Client: The target is a PLAT domain-containing protein from a Candidatus Bathyarchaeota archaeon: MKTMVFNVVKVVRVEPGAELDGTVYDQWLHIEYDGCKASIFDQMMIAPEHASGELHELKISVMATSVEPANGQASGISGNRFTGKIVAVRESDGLFDHLLDIHGLRIHLVDTKQHPVGEYLAVKGRLDLNDIQSPSPNTWTTV

The starting binder is a nanobody: EVQLVESGGGVVQPGGSLRLSCVASRIDIRLLTMAWYRQTPGNQRDWLATITIRGTIYYADSVKGRFTVSRDNAKNTVYLQMNSLRPEDTALYYCRDYQYDYWGQGTLVTVSS

Where do they meet?

Consultant: The site spans target strands carrying Val8, Leu55, Glu57 and Arg106, and loops around Phe6, Asp34, Gly104 and Pro135. The binder's CDR1 reaches Arg106, CDR2 lies against Asp34, CDR3 meets Phe6 and Glu57, and the framework covers Leu55 and Pro135. Numbering is sequential along each chain, not an antibody scheme. All structures and binding effects here are computed predictions, not measurements.

Client: What does the first step, Thr52→Met in CDR2, do?

Consultant: It is predicted to strengthen binding, and becomes the incumbent, the best design so far and the basis for further substitutions. Threonine hydrogen-bonds to target Asp34, whereas methionine rests against both Asp34 and Val8. Other contacts shift too, with binder Asp46 meeting target Trp140, but reaching the nonpolar Val8 plausibly outweighs the lost bond.

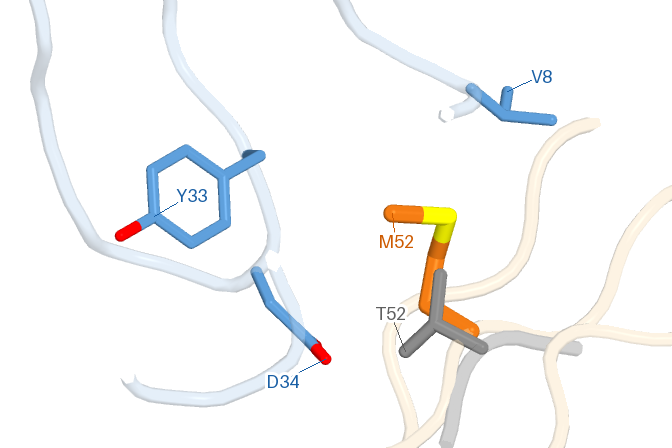
Thr52→Met, with the old side chain gray, the new one orange, and target Val8, Tyr33 and Asp34 blue. Each close-up shows one of several predicted models, with close polar atoms joined by dashes; the text goes by what most predictions agree on, which may be fewer bonds.

Client: And Tyr98→Val, in CDR3?

Consultant: Predicted affinity increases, so valine is carried forward. It keeps tyrosine's packing against target Val8 and Glu57, but gives up the Phe6 contact and the hydrogen bond to Glu57. Binder Gln99 now pairs backbone to backbone with Phe6, and binder Tyr100 meets target Val5, although framework contacts with target Trp140 disappear. A smaller, strand-favoring residue may let CDR3 settle alongside the target chain.

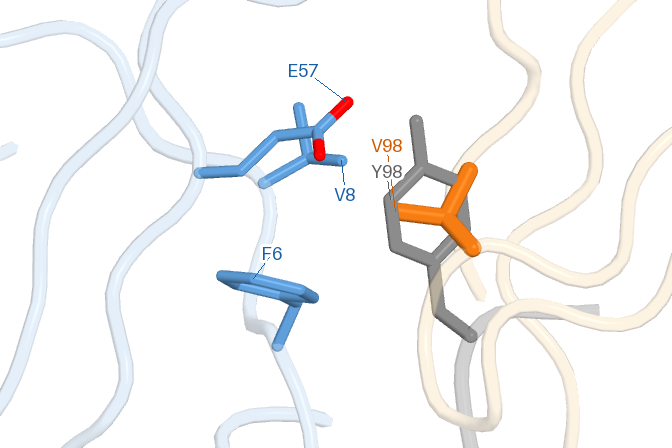
Tyr98→Val beside target Phe6, Val8 and Glu57.

Client: What about Met52→Tyr together with Gly55→Lys, both in CDR2?

Consultant: The pair is predicted to weaken binding greatly, and the incumbent stays. Beforehand, Met52 lies against target Val8, Tyr33 and Asp34, while Gly55 only grazes Asp34. Afterwards the binder cannot be placed reliably, so there are no new contacts to read. The ring may be too bulky, or the turn may need glycine's flexibility, but the effects cannot be separated.

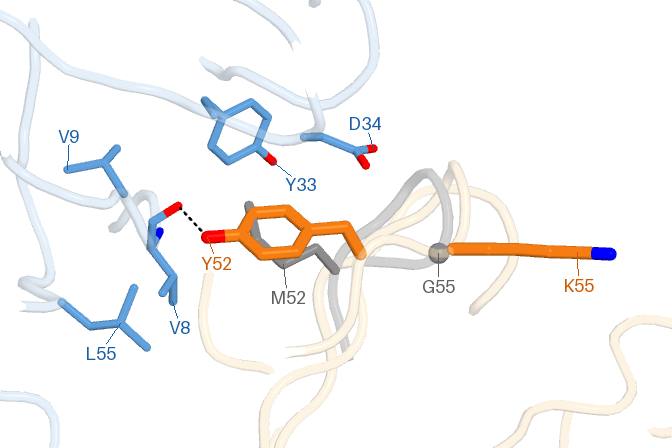
Met52→Tyr and Gly55→Lys with target Val8, Tyr33, Asp34 and Leu55.

Client: How does Gln99→Tyr in CDR3 fare?

Consultant: It raises predicted affinity and joins the incumbent. The backbone bond to target Phe6 remains. Glutamine's hydrogen bond to target Arg106 gives way to packing against Arg106 and Val5, plus a hydrogen bond to the Gly104 backbone. Binder Asp101 also gains contact with Phe6. Tyrosine seems suited here because it offers both a broad ring and a polar tip.

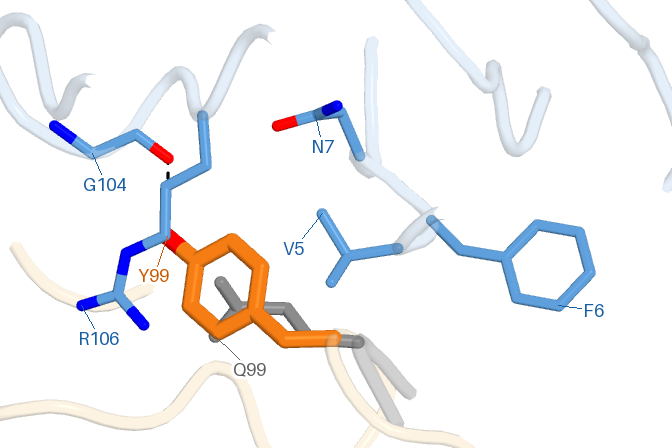
Gln99→Tyr among target Val5, Phe6, Gly104 and Arg106.

Client: What happens with Arg96→Glu, at the base of CDR3?

Consultant: Predicted affinity decreases sharply, so arginine stays. Its salt bridge with target Glu57 is replaced by negative charges facing each other, and binder Asp101 loses contact with target Phe6. Turning attraction into repulsion is the likely cause.

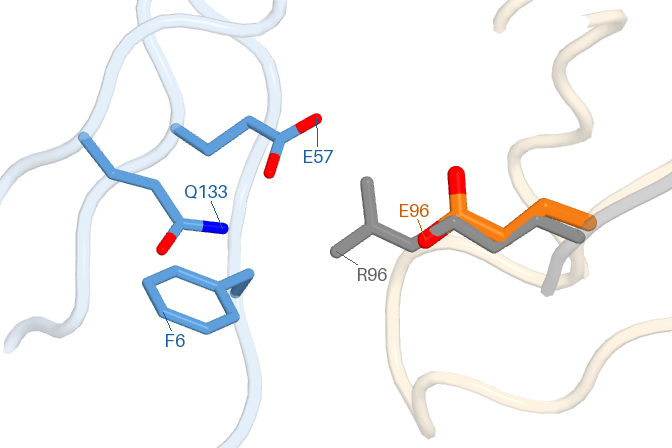
Arg96→Glu near target Phe6, Glu57 and Gln133.

Client: And Tyr102→Ile, at the other end of CDR3?

Consultant: Predicted binding is essentially unchanged, and the incumbent stands. Neither side chain makes a lasting contact with the target. Binder Tyr37 loses its packing against target Pro135, at no evident cost.

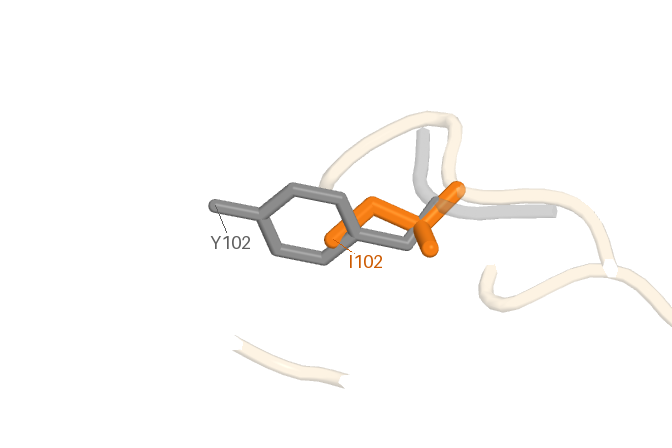
Tyr102→Ile, with no target residue close enough to draw.

Client: Suppose Tyr102→Ile comes with Arg30→Glu in CDR1?

Consultant: Together they are predicted to strengthen binding, and both enter the incumbent. Neither position engages the target steadily before or after, so the contacts do not explain the gain. Since Ile102 alone is neutral, the charge reversal at position 30 may be responsible, by itself or in combination.

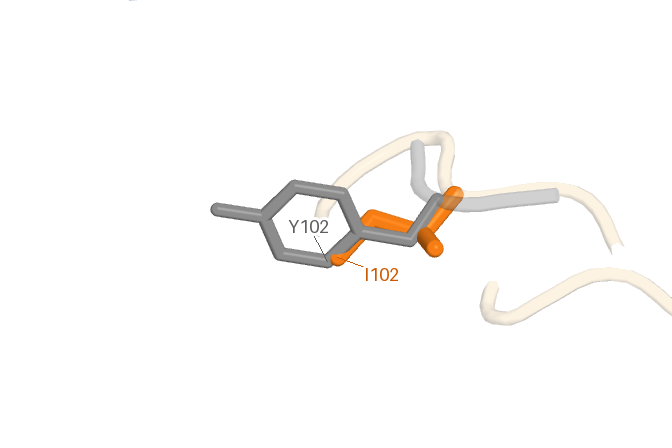
The Tyr102→Ile substitution of this pair, with no target residue within drawing range.

Client: What does reverting CDR2 with Met52→Thr do?

Consultant: It lowers predicted affinity, so methionine is kept. Threonine touches and hydrogen-bonds to target Asp34 but no longer reaches Val8 or Tyr33. The backbone bonds that binder Ile53, Arg54 and Thr56 make to Asp34 in the incumbent also vanish. This suggests that methionine helps hold the loop around that aspartate.

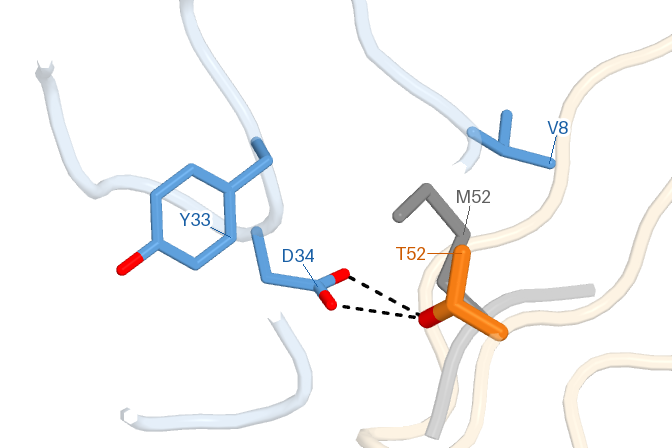
Met52→Thr beside target Val8, Tyr33 and Asp34.

Client: How about Thr33→Asn in CDR1?

Consultant: Predicted affinity stays about level, and threonine remains. Both residues sit against target Val8, so either small polar side chain appears adequate.

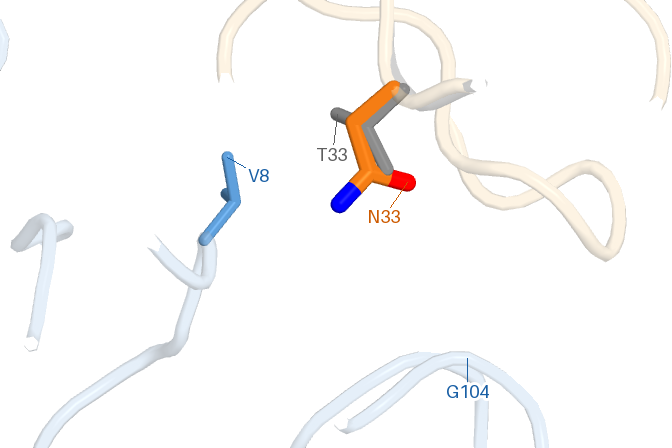
Thr33→Asn with target Val8 and Gly104.

Client: Back in CDR3, what comes of Tyr99→Asp?

Consultant: Predicted affinity falls steeply, and the incumbent keeps tyrosine. Aspartate preserves the contact with target Val5 and the backbone bond to Phe6, and even forms a salt bridge with Arg106. However, the ring's packing against Arg106 and the hydrogen bond to Gly104 are gone, as are the backbone bonds from binder Ile53, Arg54 and Thr56 to target Asp34. A complementary charge apparently cannot make up for those losses, perhaps because pulling a short, charged side chain out of water is costly.

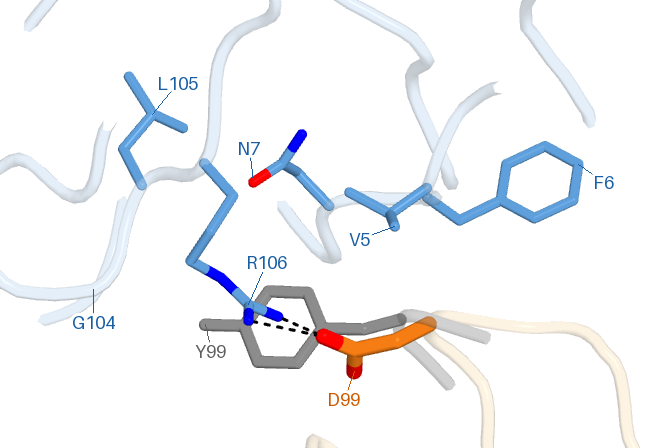
Tyr99→Asp among target Val5, Phe6, Gly104 and Arg106.

Client: And Thr33→Met in CDR1?

Consultant: That substitution is predicted to weaken binding and is dropped. Methionine keeps the contact with target Val8 and adds Asn7, so the contacts alone do not account for the decline. A long side chain may fit awkwardly where the shorter threonine and asparagine are both accommodated.

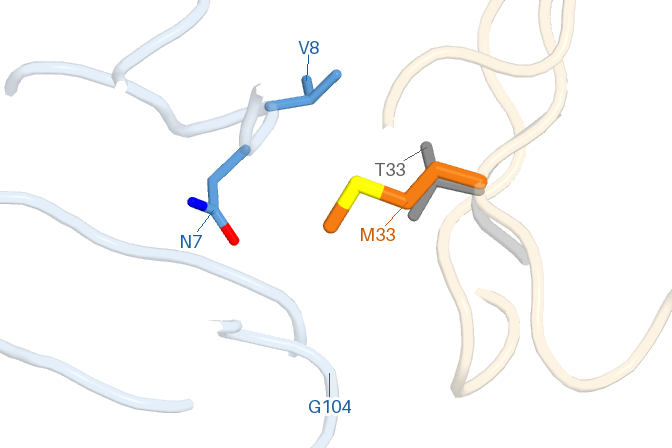
Thr33→Met near target Asn7, Val8 and Gly104.

Client: What does Tyr99→Leu do in CDR3?

Consultant: Predicted affinity decreases, so leucine is not adopted. Like tyrosine, it lies against target Val5 and Arg106 and keeps the backbone pairing with Phe6, but it has no polar group to offer Gly104. Elsewhere, binder Tyr37 picks up a contact with target Pro137, while binder Ile53 loses its backbone bond to target Asp34. Nonpolar bulk seems to supply only part of what tyrosine provides.

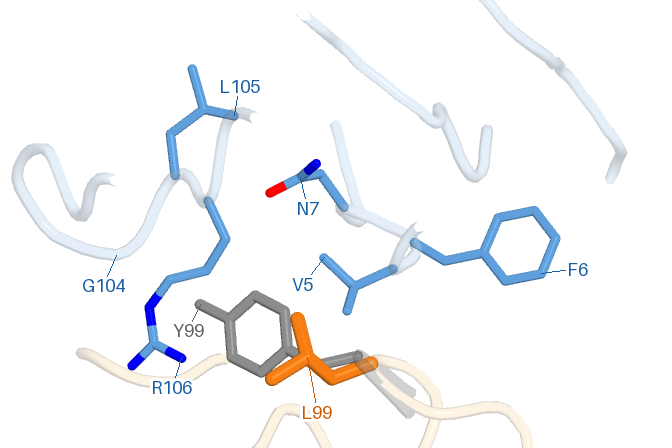
Tyr99→Leu beside target Val5, Phe6, Gly104 and Arg106.

Client: How does the step combining Leu31→Gln in CDR1 with Arg54→Gln in CDR2 turn out?

Consultant: It makes no appreciable difference to predicted binding, and the incumbent is retained. Binder position 31 bonds to target Arg106 through its backbone, which glutamine does just as leucine does. At position 54, glutamine keeps the backbone bond and packing with target Asp34, but lacks arginine's packing and hydrogen bond with target His103. The backbone interactions may matter most at these positions, although opposing effects of the two substitutions could also cancel.

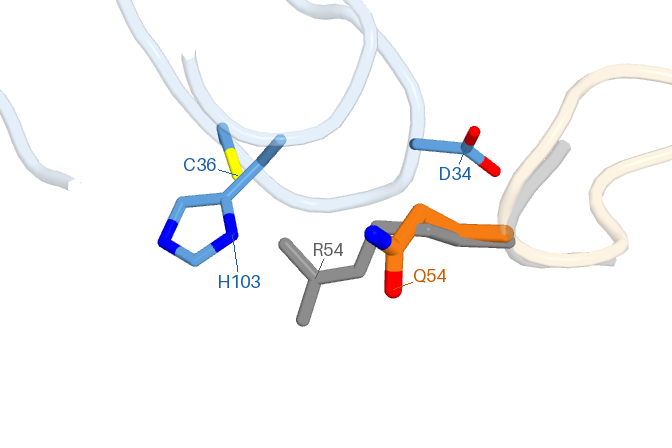
The Arg54→Gln substitution of this pair, with target Asp34, Cys36 and His103.

Client: What if CDR3 regains its earlier residue through Tyr99→Gln?

Consultant: The reversal is predicted to weaken binding, so tyrosine stays. Glutamine hydrogen-bonds to target Arg106 again and holds the backbone bond to Phe6, but surrenders the packing against Val5 and Arg106 and the bond to Gly104. The backbone bond from binder Ile53 to target Asp34 goes too. This agrees with the earlier step in the opposite direction, now with binder Glu30 and Ile102 in place.

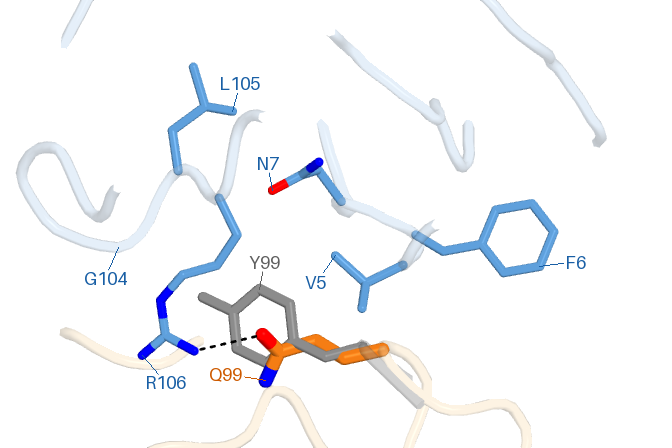
Tyr99→Gln with target Val5, Phe6, Gly104 and Arg106.

Client: And Arg54→Ile in CDR2 alongside Tyr99→Phe in CDR3?

Consultant: A large decrease in predicted affinity follows, and neither is kept. Isoleucine still touches target Asp34, but loses the backbone bond to it and both interactions with His103. Phenylalanine retains tyrosine's contacts with target Val5, Phe6 and Arg106, yet without the hydroxyl it makes no bond to Gly104. Binder Met52 also parts from target Tyr33, and binder Ile53 and Thr56 lose their backbone bonds to Asp34. A disturbed CDR2 loop and the missing hydroxyl could both contribute, and neither substitution appears alone to settle the matter.

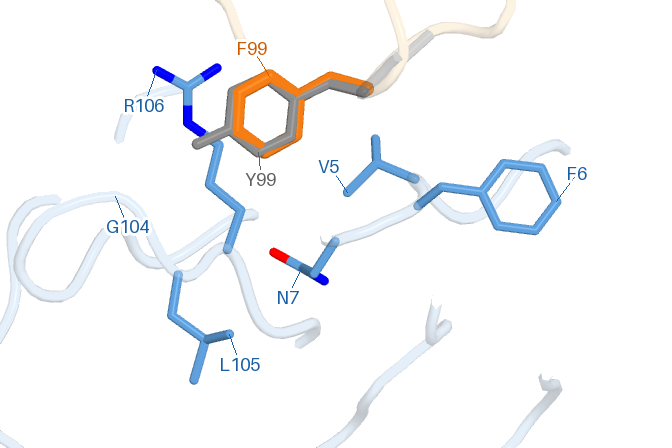
The Tyr99→Phe substitution of this pair, among target Val5, Phe6, Gly104 and Arg106.

Client: What is the effect of Tyr99→Met?

Consultant: Methionine is predicted to weaken binding, leaving the incumbent as it is. It reaches target Val5 and Arg106 and maintains the backbone pairing with Phe6, but the Gly104 hydrogen bond is absent. Contacts also lapse between binder Trp47 and target Ser136, and between binder Asp101 and target Phe6. As with leucine, covering the same neighbors seems an incomplete replacement for a rigid ring ending in a hydroxyl.

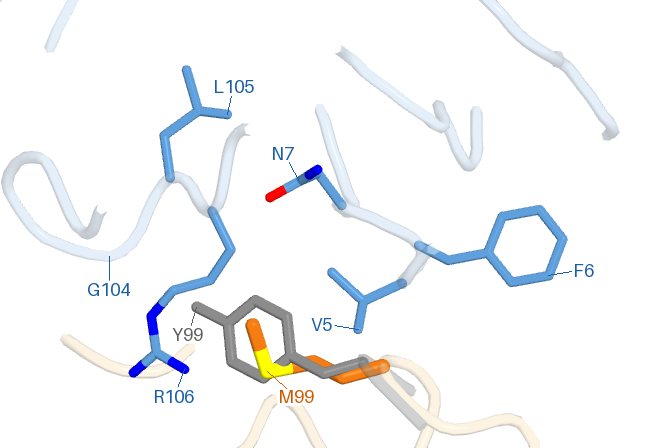
Tyr99→Met near target Val5, Phe6, Gly104 and Arg106.

Client: How about Tyr99→Lys?

Consultant: Predicted affinity drops markedly, and lysine is discarded. Its long chain still rests against target Val5 and Arg106, and the Phe6 backbone bond survives, but it brings a positive charge close to that arginine and makes no bond to Gly104. Binder Leu31 loses its backbone bond to Arg106, and binder Ile53 loses its own to target Asp34. Repulsion probably adds to the cost of removing tyrosine.

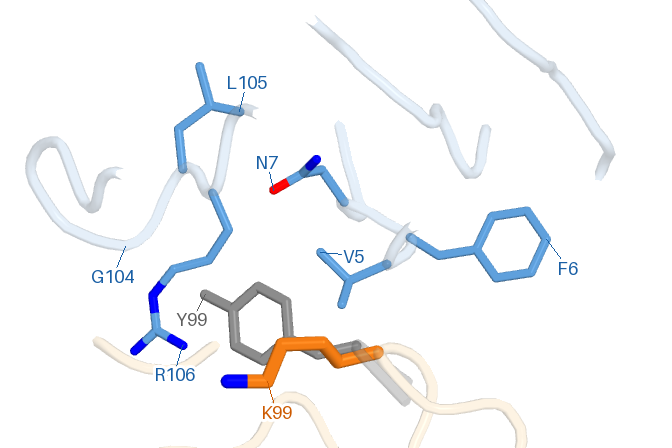
Tyr99→Lys beside target Val5, Phe6, Gly104 and Arg106.

Client: What happens when Thr56→Ser in CDR2 accompanies Tyr99→Ser in CDR3?

Consultant: The combination is predicted to weaken binding severely, so the incumbent holds. Serine at position 56 reproduces threonine's packing and hydrogen bonds with target Asp34, though neighboring binder Ile53 loses its backbone bond there. Serine at position 99 keeps only the backbone pairing with target Phe6, leaving Val5, Gly104 and Arg106 out of reach. The contacts point to position 99 as the likelier cause, but the paired step does not prove it.

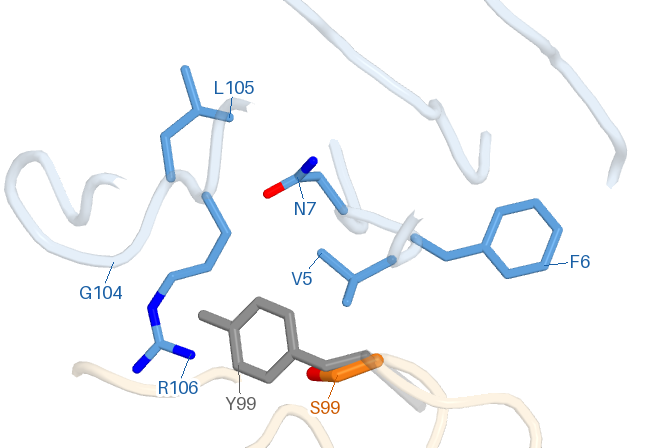
The Tyr99→Ser substitution of this pair, with target Val5, Phe6, Gly104 and Arg106.

Client: Which design comes out best overall?

Consultant: It is the incumbent carrying Arg30→Glu, Thr52→Met, Tyr98→Val, Gln99→Tyr and Tyr102→Ile: EVQLVESGGGVVQPGGSLRLSCVASRIDIELLTMAWYRQTPGNQRDWLATIMIRGTIYYADSVKGRFTVSRDNAKNTVYLQMNSLRPEDTALYYCRDVYYDIWGQGTLVTVSS

It is predicted to bind far more strongly than the starting nanobody, and its interface is modelled with confidence.

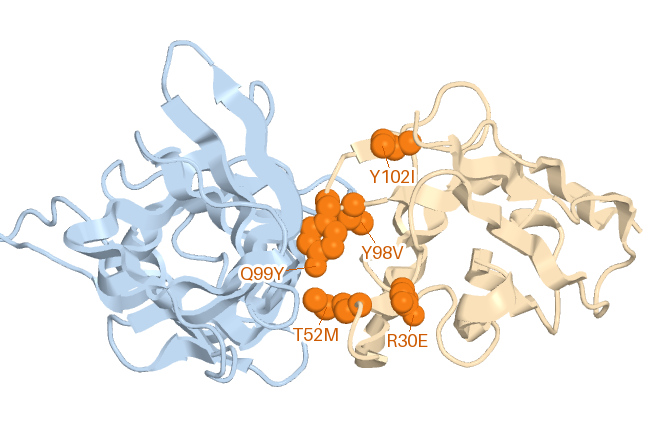
The whole final complex, with the target pale blue, the binder pale orange, and the side chains that differ from the start as orange spheres.

Client: So what does this target want from a binder?

Consultant: In CDR3, the predictions favor a positive charge at position 96 facing target Glu57, a compact valine at 98 against target Val8, and tyrosine at 99. That tyrosine covers target Val5 and Arg106 while bonding to the Gly104 backbone. Its backbone pairing with target Phe6 survives every replacement, so the preference seems to come from the side chain.

In CDR2, they favor a flexible, nonpolar methionine at 52, spanning target Val8, Tyr33 and Asp34, with the backbone of binder residues 53 to 56 hydrogen-bonding to Asp34. Binder Tyr37, Trp47 and Tyr58 extend the interface over target Leu55, Pro135 and Ser136, though no step varies them. Binder position 33 accepts small polar residues, and Glu30 with Ile102 is favored for reasons the contacts do not reveal.

The predictions argue against placing like charges beside target Glu57 or Arg106, lengthening binder position 33 to methionine, and enlarging positions 52 and 55 together. They also disfavor trading the packing at binder position 52 or 99 for an isolated hydrogen bond or salt bridge.